The site on this bacterial protein-tyrosine-phosphatase posed a mixed chemical problem: positively charged arginine and lysine side chains lay beside exposed hydrophobic ones. Covering greasy surface is generally favorable, whereas stripping water from a charge is costly unless a polar partner takes its place.

Target sequence: MKDFMKRFHILVVCTGNICRSPMAERMLQHFMPEHFKEIVTVSSAGTDALHGNQATAFAVQAMKLYGIDISDHRARRLNRSMVAEADLILAMEQYHLKIIRVMKLFAAGKAHLLNRFDNSRKPCGVPDPMGGGLDLYTESAKLIHNCLEGFYVYLEERIDA

Starting minibinder, 83 residues: SRHLLEPLEVHLAFAKTAGIEFDEELKEIFIGNASDLIAAFAKTDDPYAAQNIEYLKEIKELMKEGKIEEIIKILDKIIATLQ

Folding the sequences together gives this model.
Amino acid sequence: MKDFMKRFHILVVCTGNICRSPMAERMLQHFMPEHFKEIVTVSSAGTDALHGNQATAFAVQAMKLYGIDISDHRARRLNRSMVAEADLILAMEQYHLKIIRVMKLFAAGKAHLLNRFDNSRKPCGVPDPMGGGLDLYTESAKLIHNCLEGFYVYLEERIDA
Amino acid sequence: SRHLLEPLEVHLAFAKTAGIEFDEELKEIFIGNASDLIAAFAKTDDPYAAQNIEYLKEIKELMKEGKIEEIIKILDKIIATLQ
């Protein structure tokens, strides 16, 4: 019955799953090229997330600039099953990559920093806006948005292989 | 390759150095990685694969009880077959 539904699942990881990874998850979904929307799914989790937490008010507000409502987001704590089941993992910082690699034996080959896909970027990840003002959250959202074009080029190559 | 053992070694080194007992989540991660190694050995022609599978099964049971020093001794035996 479901042998024709070949899904490709992307997992986005940050620390709390209330700022960066919900923004990235929903941007990836929103700007996804049309031919991928039926075959690519996206979720997010946090290495130290408290289950059920809402996205921060500033993350919700920053995402409205893109026409994206993330107020229904609920945080999930990253676990081994999520790492195992994902086809691709996008992390915000090097620390998140290290946790993913320890959590699942063969995860290193499918895990990348999100900002690797930003052609104009510093190599240091997407900084945590927590504790800052709306401007830092808006800047974080912009950094994430800037990664999408390069990521979708990579995704074309990854799925067409 | 010896890199396949790295997730297990990192957890054990952290526990030994920091004196931290494994909570249930860390035990599950360790046991899951040991299960992945069992599956990997089952797919190889390595002459030590069957022996190392049995060692890994023993390591999984020892981790349920948190017997870190016994696990390290067995892991050293597996390492010796991979050099």

All structures were modelled, so every effect on binding is a prediction rather than a measurement. Each design was made from the running best and compared with it. Residues belong to the binder unless marked as the target's.

## Design 1: E25Q+N33I+D36N

These helix 2 substitutions neutralized two acids and made an asparagine hydrophobic. The starting binder had no reliable placement on the target, so the old residues had no assignable contacts. Predicted affinity decreased. The variant was also unplaced, leaving no structural explanation.

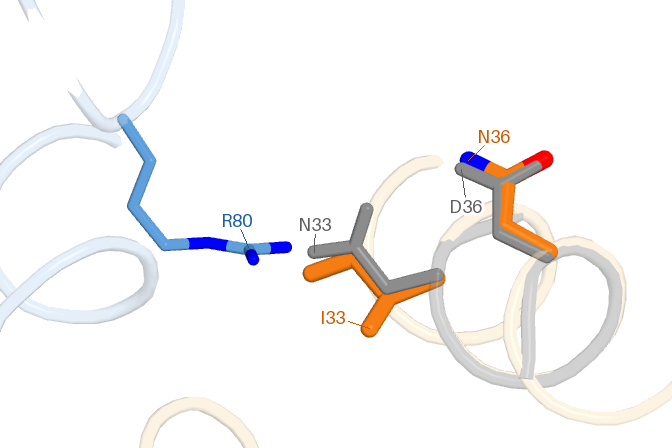
N33I and D36N near target R80, with the old binder overlaid on the new pose; old side chains are gray, new ones orange and target residues blue. Each close-up shows one of several predicted models, with close polar atoms joined by dashes; the description keeps to bonds found in a majority of the models.

## Design 2: L4D+P7D+N33Q

Two aspartates entered helix 1 and the amide at position 33 was lengthened, all at positions without known partners. This design came out behind in the prediction. Extra negative charge did not establish a binding mode, despite the basic site.

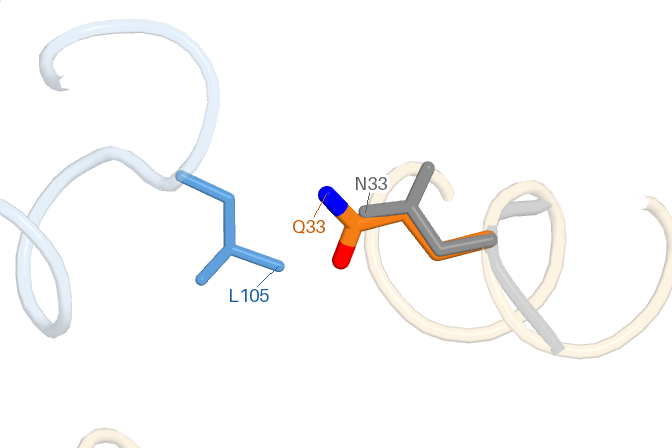
N33Q near target L105, with the old binder overlaid on the new pose.

## Design 3: L4E+I29L+L37F

Three aliphatic residues, none with defined contacts, became an acid in helix 1 and an isomer and an aromatic in helix 2. The combination was expected to hurt. Docking remained uncertain, and the starting sequence stayed the running best.

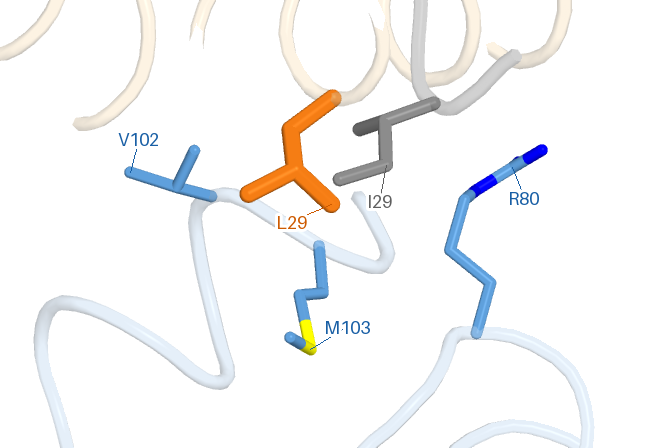
I29L with target R80, V102 and M103.

## Design 4: H3Y+T44S+T81S

H3 in helix 1 became tyrosine, while T44 in a loop and T81 in helix 4 each lost a methyl group. None had an established partner. Predicted affinity increased greatly, and all three substitutions were carried forward.

The binder now had a defined placement, with helices 1 and 2 facing the target, yet none of the new residues made a persistent contact. An indirect effect on the binder's shape is possible, but the contacts did not explain the gain.

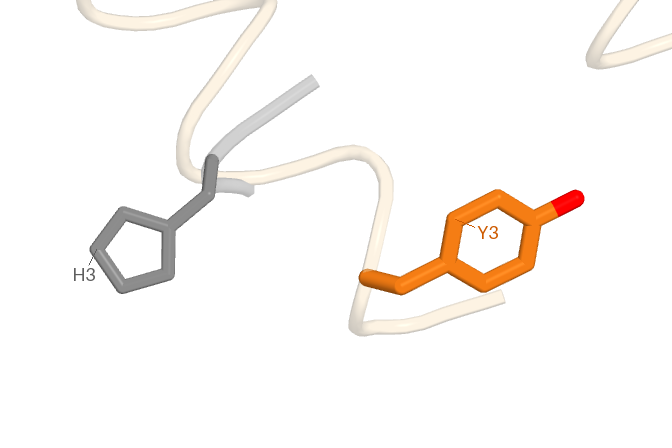
H3Y, with the old binder overlaid on the new pose and no target residue close enough to draw.

## Design 5: L4Q+F14Y+L37F

In helix 1, L4 had rested against target F106 and F14 against target V102. L37 in helix 2 had touched target L105 and F106. The modelled interaction got much weaker, and the binder lost its defined placement. Added polarity at positions 4 and 14, or extra bulk at 37, may have spoiled the hydrophobic fit.

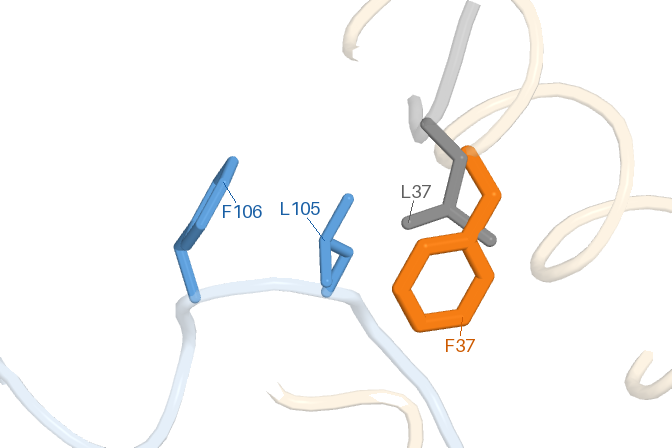
L37F with target L105 and F106.

## Design 6: V10F+G32Y+N33D

V10 in helix 1 had touched target L105, and the backbone of G32 in helix 2 had hydrogen-bonded to target R80. N33 had hydrogen-bonded to target R80 and the backbone of target V102 and L105, also packing against that leucine.

Predicted affinity fell sharply, and no dependable pose remained. Aspartate lacks asparagine's ability to donate side-chain hydrogen bonds, which may have mattered here, although the two new rings could also have crowded the interface.

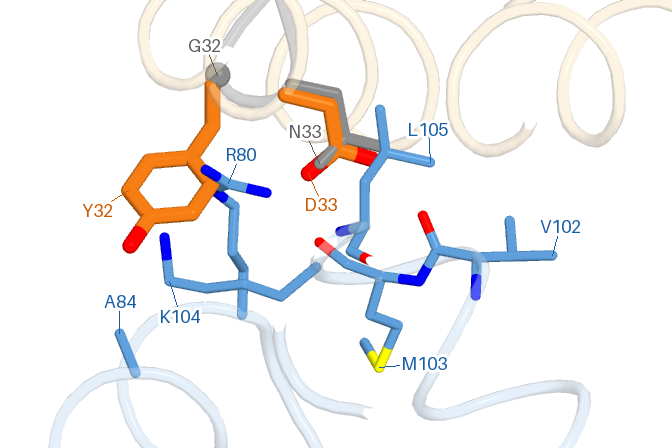
N33D and G32Y overlaid on the earlier pose, with target R80 and V102 through L105.

## Design 7: V10A+I29L+N33K

These substitutions shortened V10 beside target L105, moved the branch point of I29 beside target M103, and replaced the hydrogen-bonding N33. The design came out far behind in the prediction and could not be placed reliably. Lysine near target R80 plausibly brought repulsion, while alanine offered less packing surface.

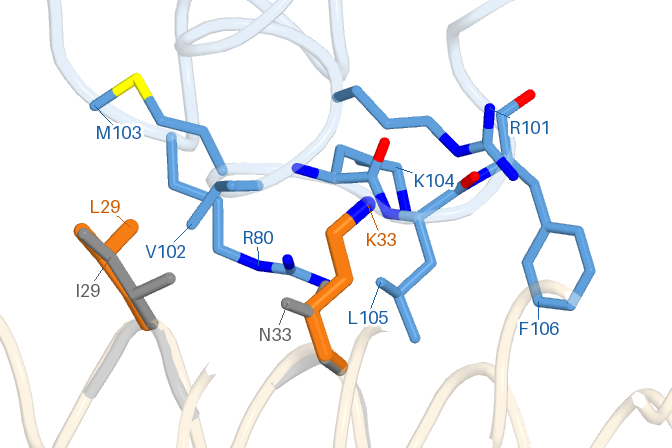
N33K and I29L overlaid on the earlier pose, with target R80 and R101 through F106.

## Design 8: E28N+N33I+D36A

In helix 2, E28 had only grazed target R80, a hydrogen-bond partner of N33. D36 had formed salt bridges with target R80 and K104 and touched target F106. Replacing the three was expected to hurt badly. The pose became uncertain, probably because isoleucine and alanine could not satisfy the target's charges and backbone groups.

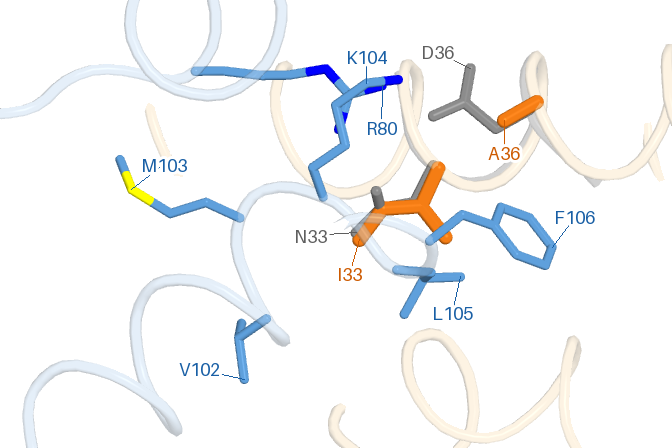
N33I and D36A overlaid on the earlier pose, with target R80 and V102 through F106.

## Design 9: E6Q+F14V+N33A

E6 in helix 1 had formed a salt bridge with target R101, F14 had covered target V102, and N33 had bonded to target R80 and nearby backbone. The modelled interaction weakened greatly, leaving no clear docking arrangement. Losing a charge, a ring or those hydrogen bonds could each have contributed.

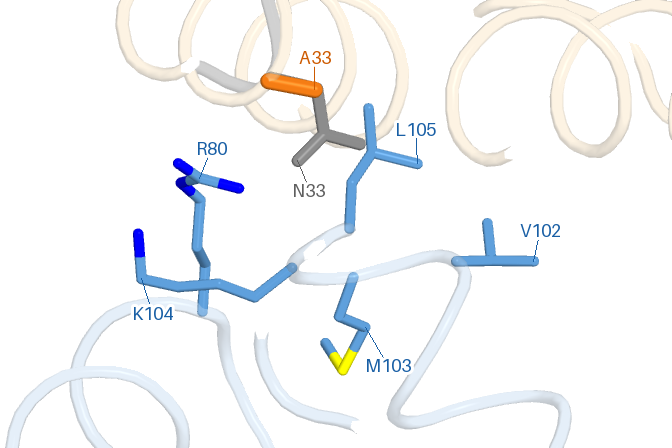
N33A overlaid on the earlier pose, with target R80 and V102 through L105.

## Design 10: H11Y+D76E

H11 in helix 1 had packed against target L105, whereas D76 in helix 4 had no lasting target contact. Predicted affinity increased, and this design became the running best.

Y11 still touched target L105, E76 found no steady partner, and P7 lost its contact with that leucine. The larger tyrosine ring may have covered the leucine better, but its effect was not separated from that of D76E.

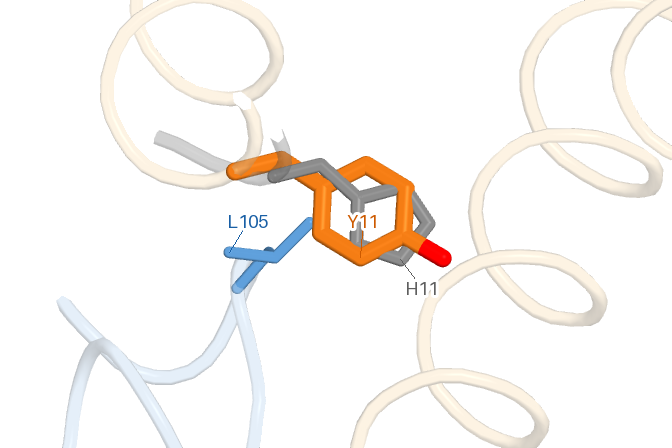
H11Y with target L105.

## Design 11: E6G+F14L+D36I

E6 had paired with target R101, D36 had paired with target R80 and K104, and F14 had lain against target V102. The prediction put this design far behind, with no trustworthy pose. Removing both acids likely left those positive charges without partners, and glycine may also have loosened helix 1.

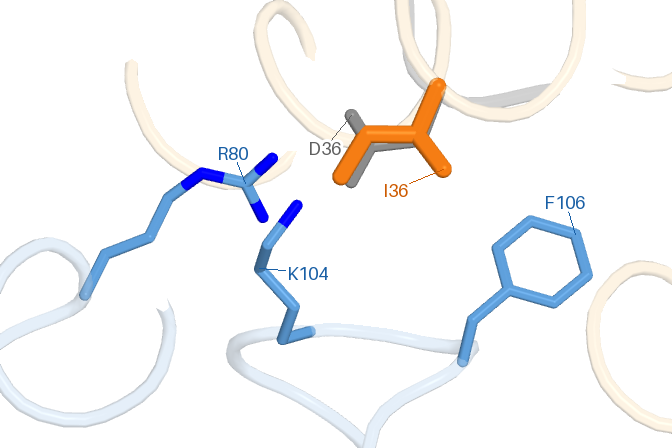
D36I overlaid on the earlier pose, with target R80, K104 and F106.

## Design 12: L4S+E6Q+G32W

L4 had contacted target F106, E6 had paired with target R101, and the G32 backbone had bonded to target R80. Predicted affinity decreased steeply.

The binder could still be placed, but neither S4 nor Q6 held a contact. W32 packed against target R80, which lost its hydrogen bonds to both positions 32 and 33. The new packing apparently could not repay these losses.

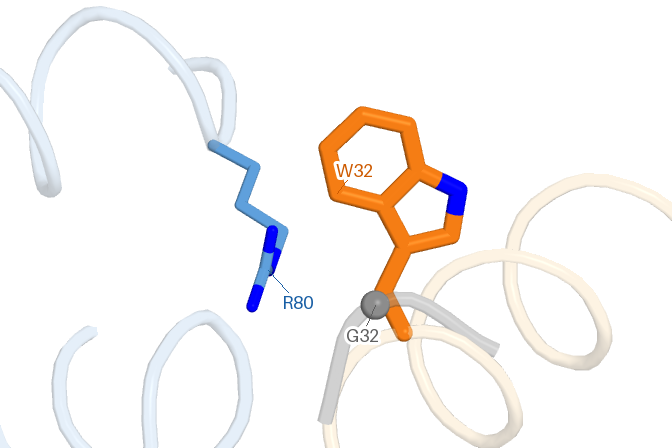
G32W with target R80.

## Design 13: V10Y+N33E

V10 had by now packed against target R101 as well as target L105, while N33 had kept its bonds to target R80 and the target backbone. The pair of substitutions was expected to hurt greatly. No settled pose emerged. Glutamate's charge might suit an arginine, but its length and lack of a donor, or tyrosine's bulk, probably disturbed the fit.

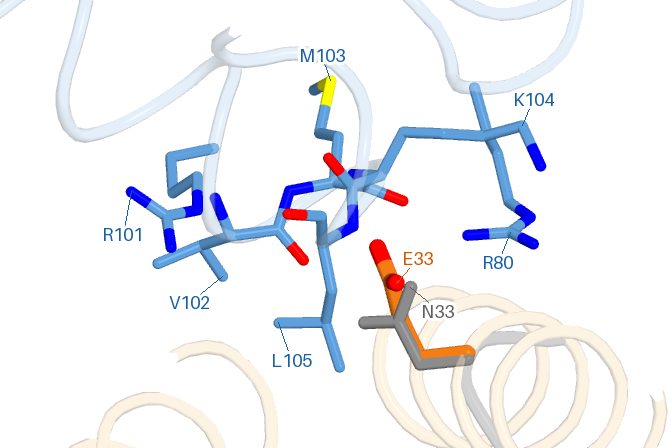
N33E overlaid on the earlier pose, with target R80 and R101 through L105.

## Design 14: N33S+D36L+L37F

This set altered the hydrogen-bonding N33, the D36 acid that bridged target R80 and K104, and L37 beside target L105 and F106. The modelled interaction became far weaker and its geometry uncertain. Serine may have been too short to replace the amide, and leucine could form no salt bridge.

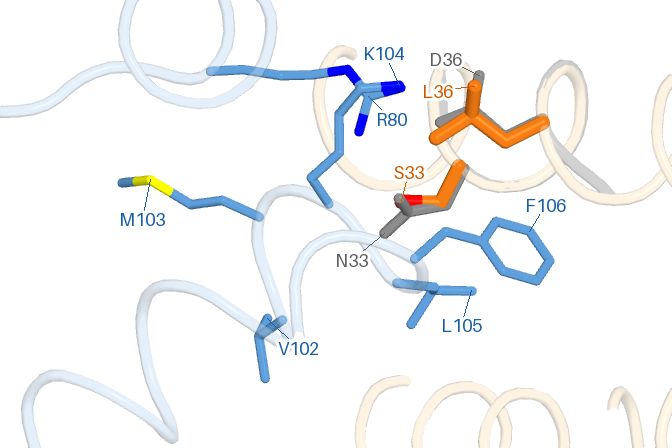
N33S and D36L overlaid on the earlier pose, with target R80 and V102 through F106.

## Design 15: E25D+I29L+A40K

Along helix 2, E25 had formed a salt bridge with target R77, I29 had touched target M103, and A40 had touched target F106. A large decrease in predicted affinity followed.

D25 lost the salt bridge, although L29 packed against target R80 and M103, and K40 still met target F106. The shorter acid perhaps could not reach its partner, and lysine added positive charge at an already basic site.

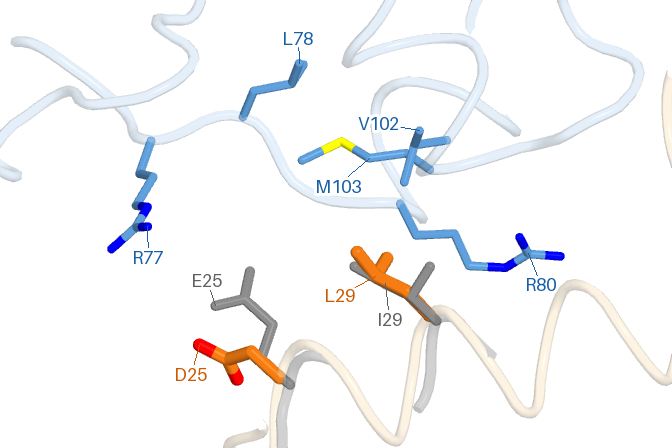
I29L and E25D with target R77, L78, R80, V102 and M103.

## Design 16: P7T+Y11R+D36I

P7 had leaned on target F106 and Y11 on target L105, while D36 had paired with target R80 and K104. This design fell well behind in the prediction and lacked a reliable placement. Removing an acid while adding arginine probably worsened the charge match, and helix 1 packing may also have suffered.

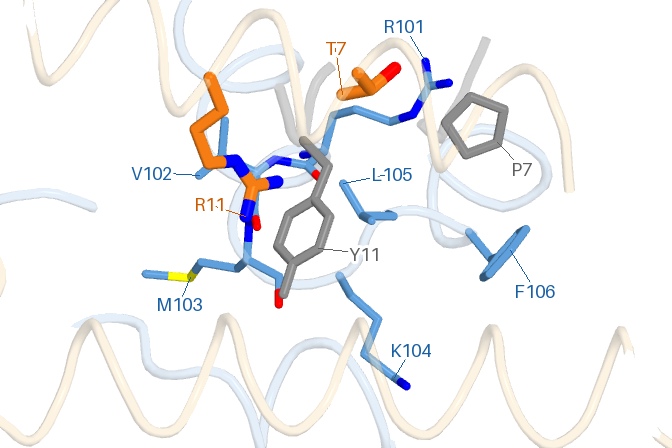
Y11R and P7T overlaid on the earlier pose, with target R101 through F106.

## Design 17: A18E+F22K+K73S

The loop residues A18 and F22 became charged, and K73 in helix 4 became serine. None had consistently touched the target. The modelled interaction got stronger, and all three substitutions joined the running best.

The new residues made no steady contacts either, so the interface offered no direct explanation. A more polar loop or a slightly more negative binder might have helped.

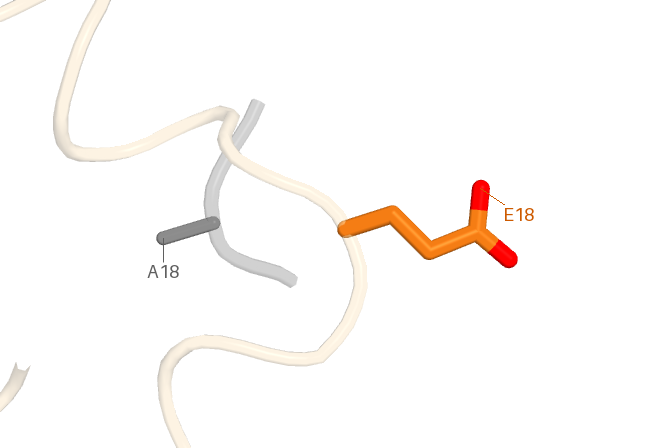
A18E, with no target residue close enough to draw.

## Design 18: V10S+Y11P+E25L

V10 had packed against target R101 and L105, Y11 had shared that leucine, and E25 had paired with target R77. Predicted affinity dropped substantially.

S10 only brushed target L105, while P11 and L25 held no contacts. Elsewhere, L4 lost target F106, E6 lost target R101, and I29 exchanged target R80 for target V102. D36 gained packing and a hydrogen bond to the backbone at target L105. Proline may have distorted helix 1, which would account for losses beyond the substituted positions.

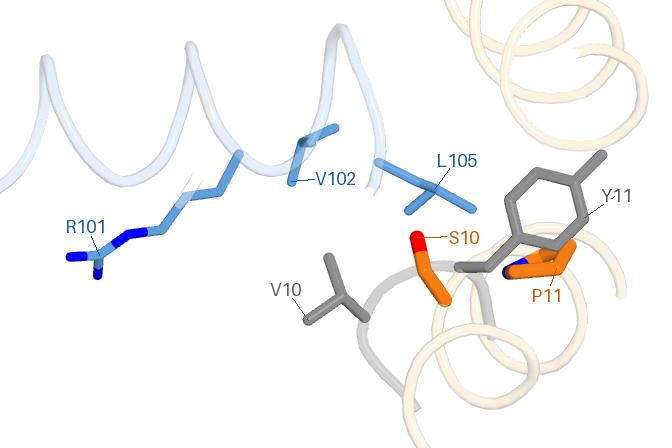
V10S and Y11P with target R101, V102 and L105.

## What the target wants from a binder

The overall best was design 17, which carried H3Y+H11Y+A18E+F22K+T44S+K73S+D76E+T81S and came out far ahead of the start in the prediction, with a confidently modelled interface.

Final sequence: SRYLLEPLEVYLAFAKTEGIEKDEELKEIFIGNASDLIAAFAKSDDPYAAQNIEYLKEIKELMKEGKIEEIISILEKIIASLQ

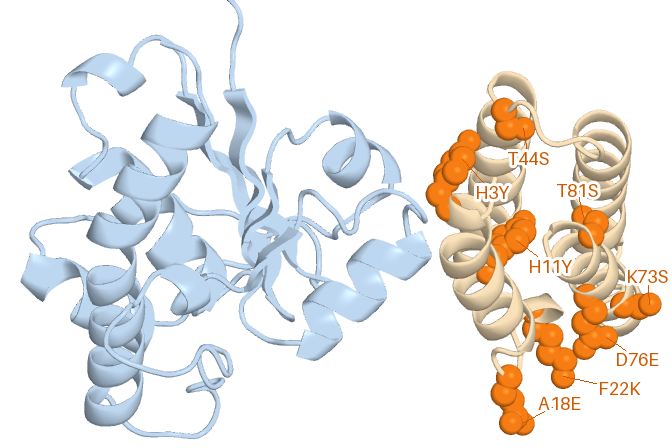
The final complex, with the target pale blue, the binder pale orange and side chains that differ from the start shown as orange spheres.

Of the retained substitutions, only H11Y made a steady target contact, so positions outside the interface deserve attention too. Because substitutions always came in groups, the preferences at single positions remain inferences.

The predictions favored a polar center on helix 2: glycine at 32, its backbone bonded to target R80; asparagine at 33, bonded to target R80 and the backbone of target V102; and aspartate at 36, bridging target R80 and K104. Glutamates at 6 and 25 reached target R101 and R77, respectively.

Around these, the models favored closely fitting nonpolar surfaces. L4, P7, L37 and A40 met target F106, while V10, Y11 and L37 met target L105. F14 covered target V102, and I29 lay against target M103 and R80.

The predictions disfavored combinations that replaced N33, removed or shortened the interface acids, added positive charge to the binding face, or put bulky rings at 10, 32 or 37. They also argued against making the packing residues of helix 1 smaller or more polar, and against proline at 11.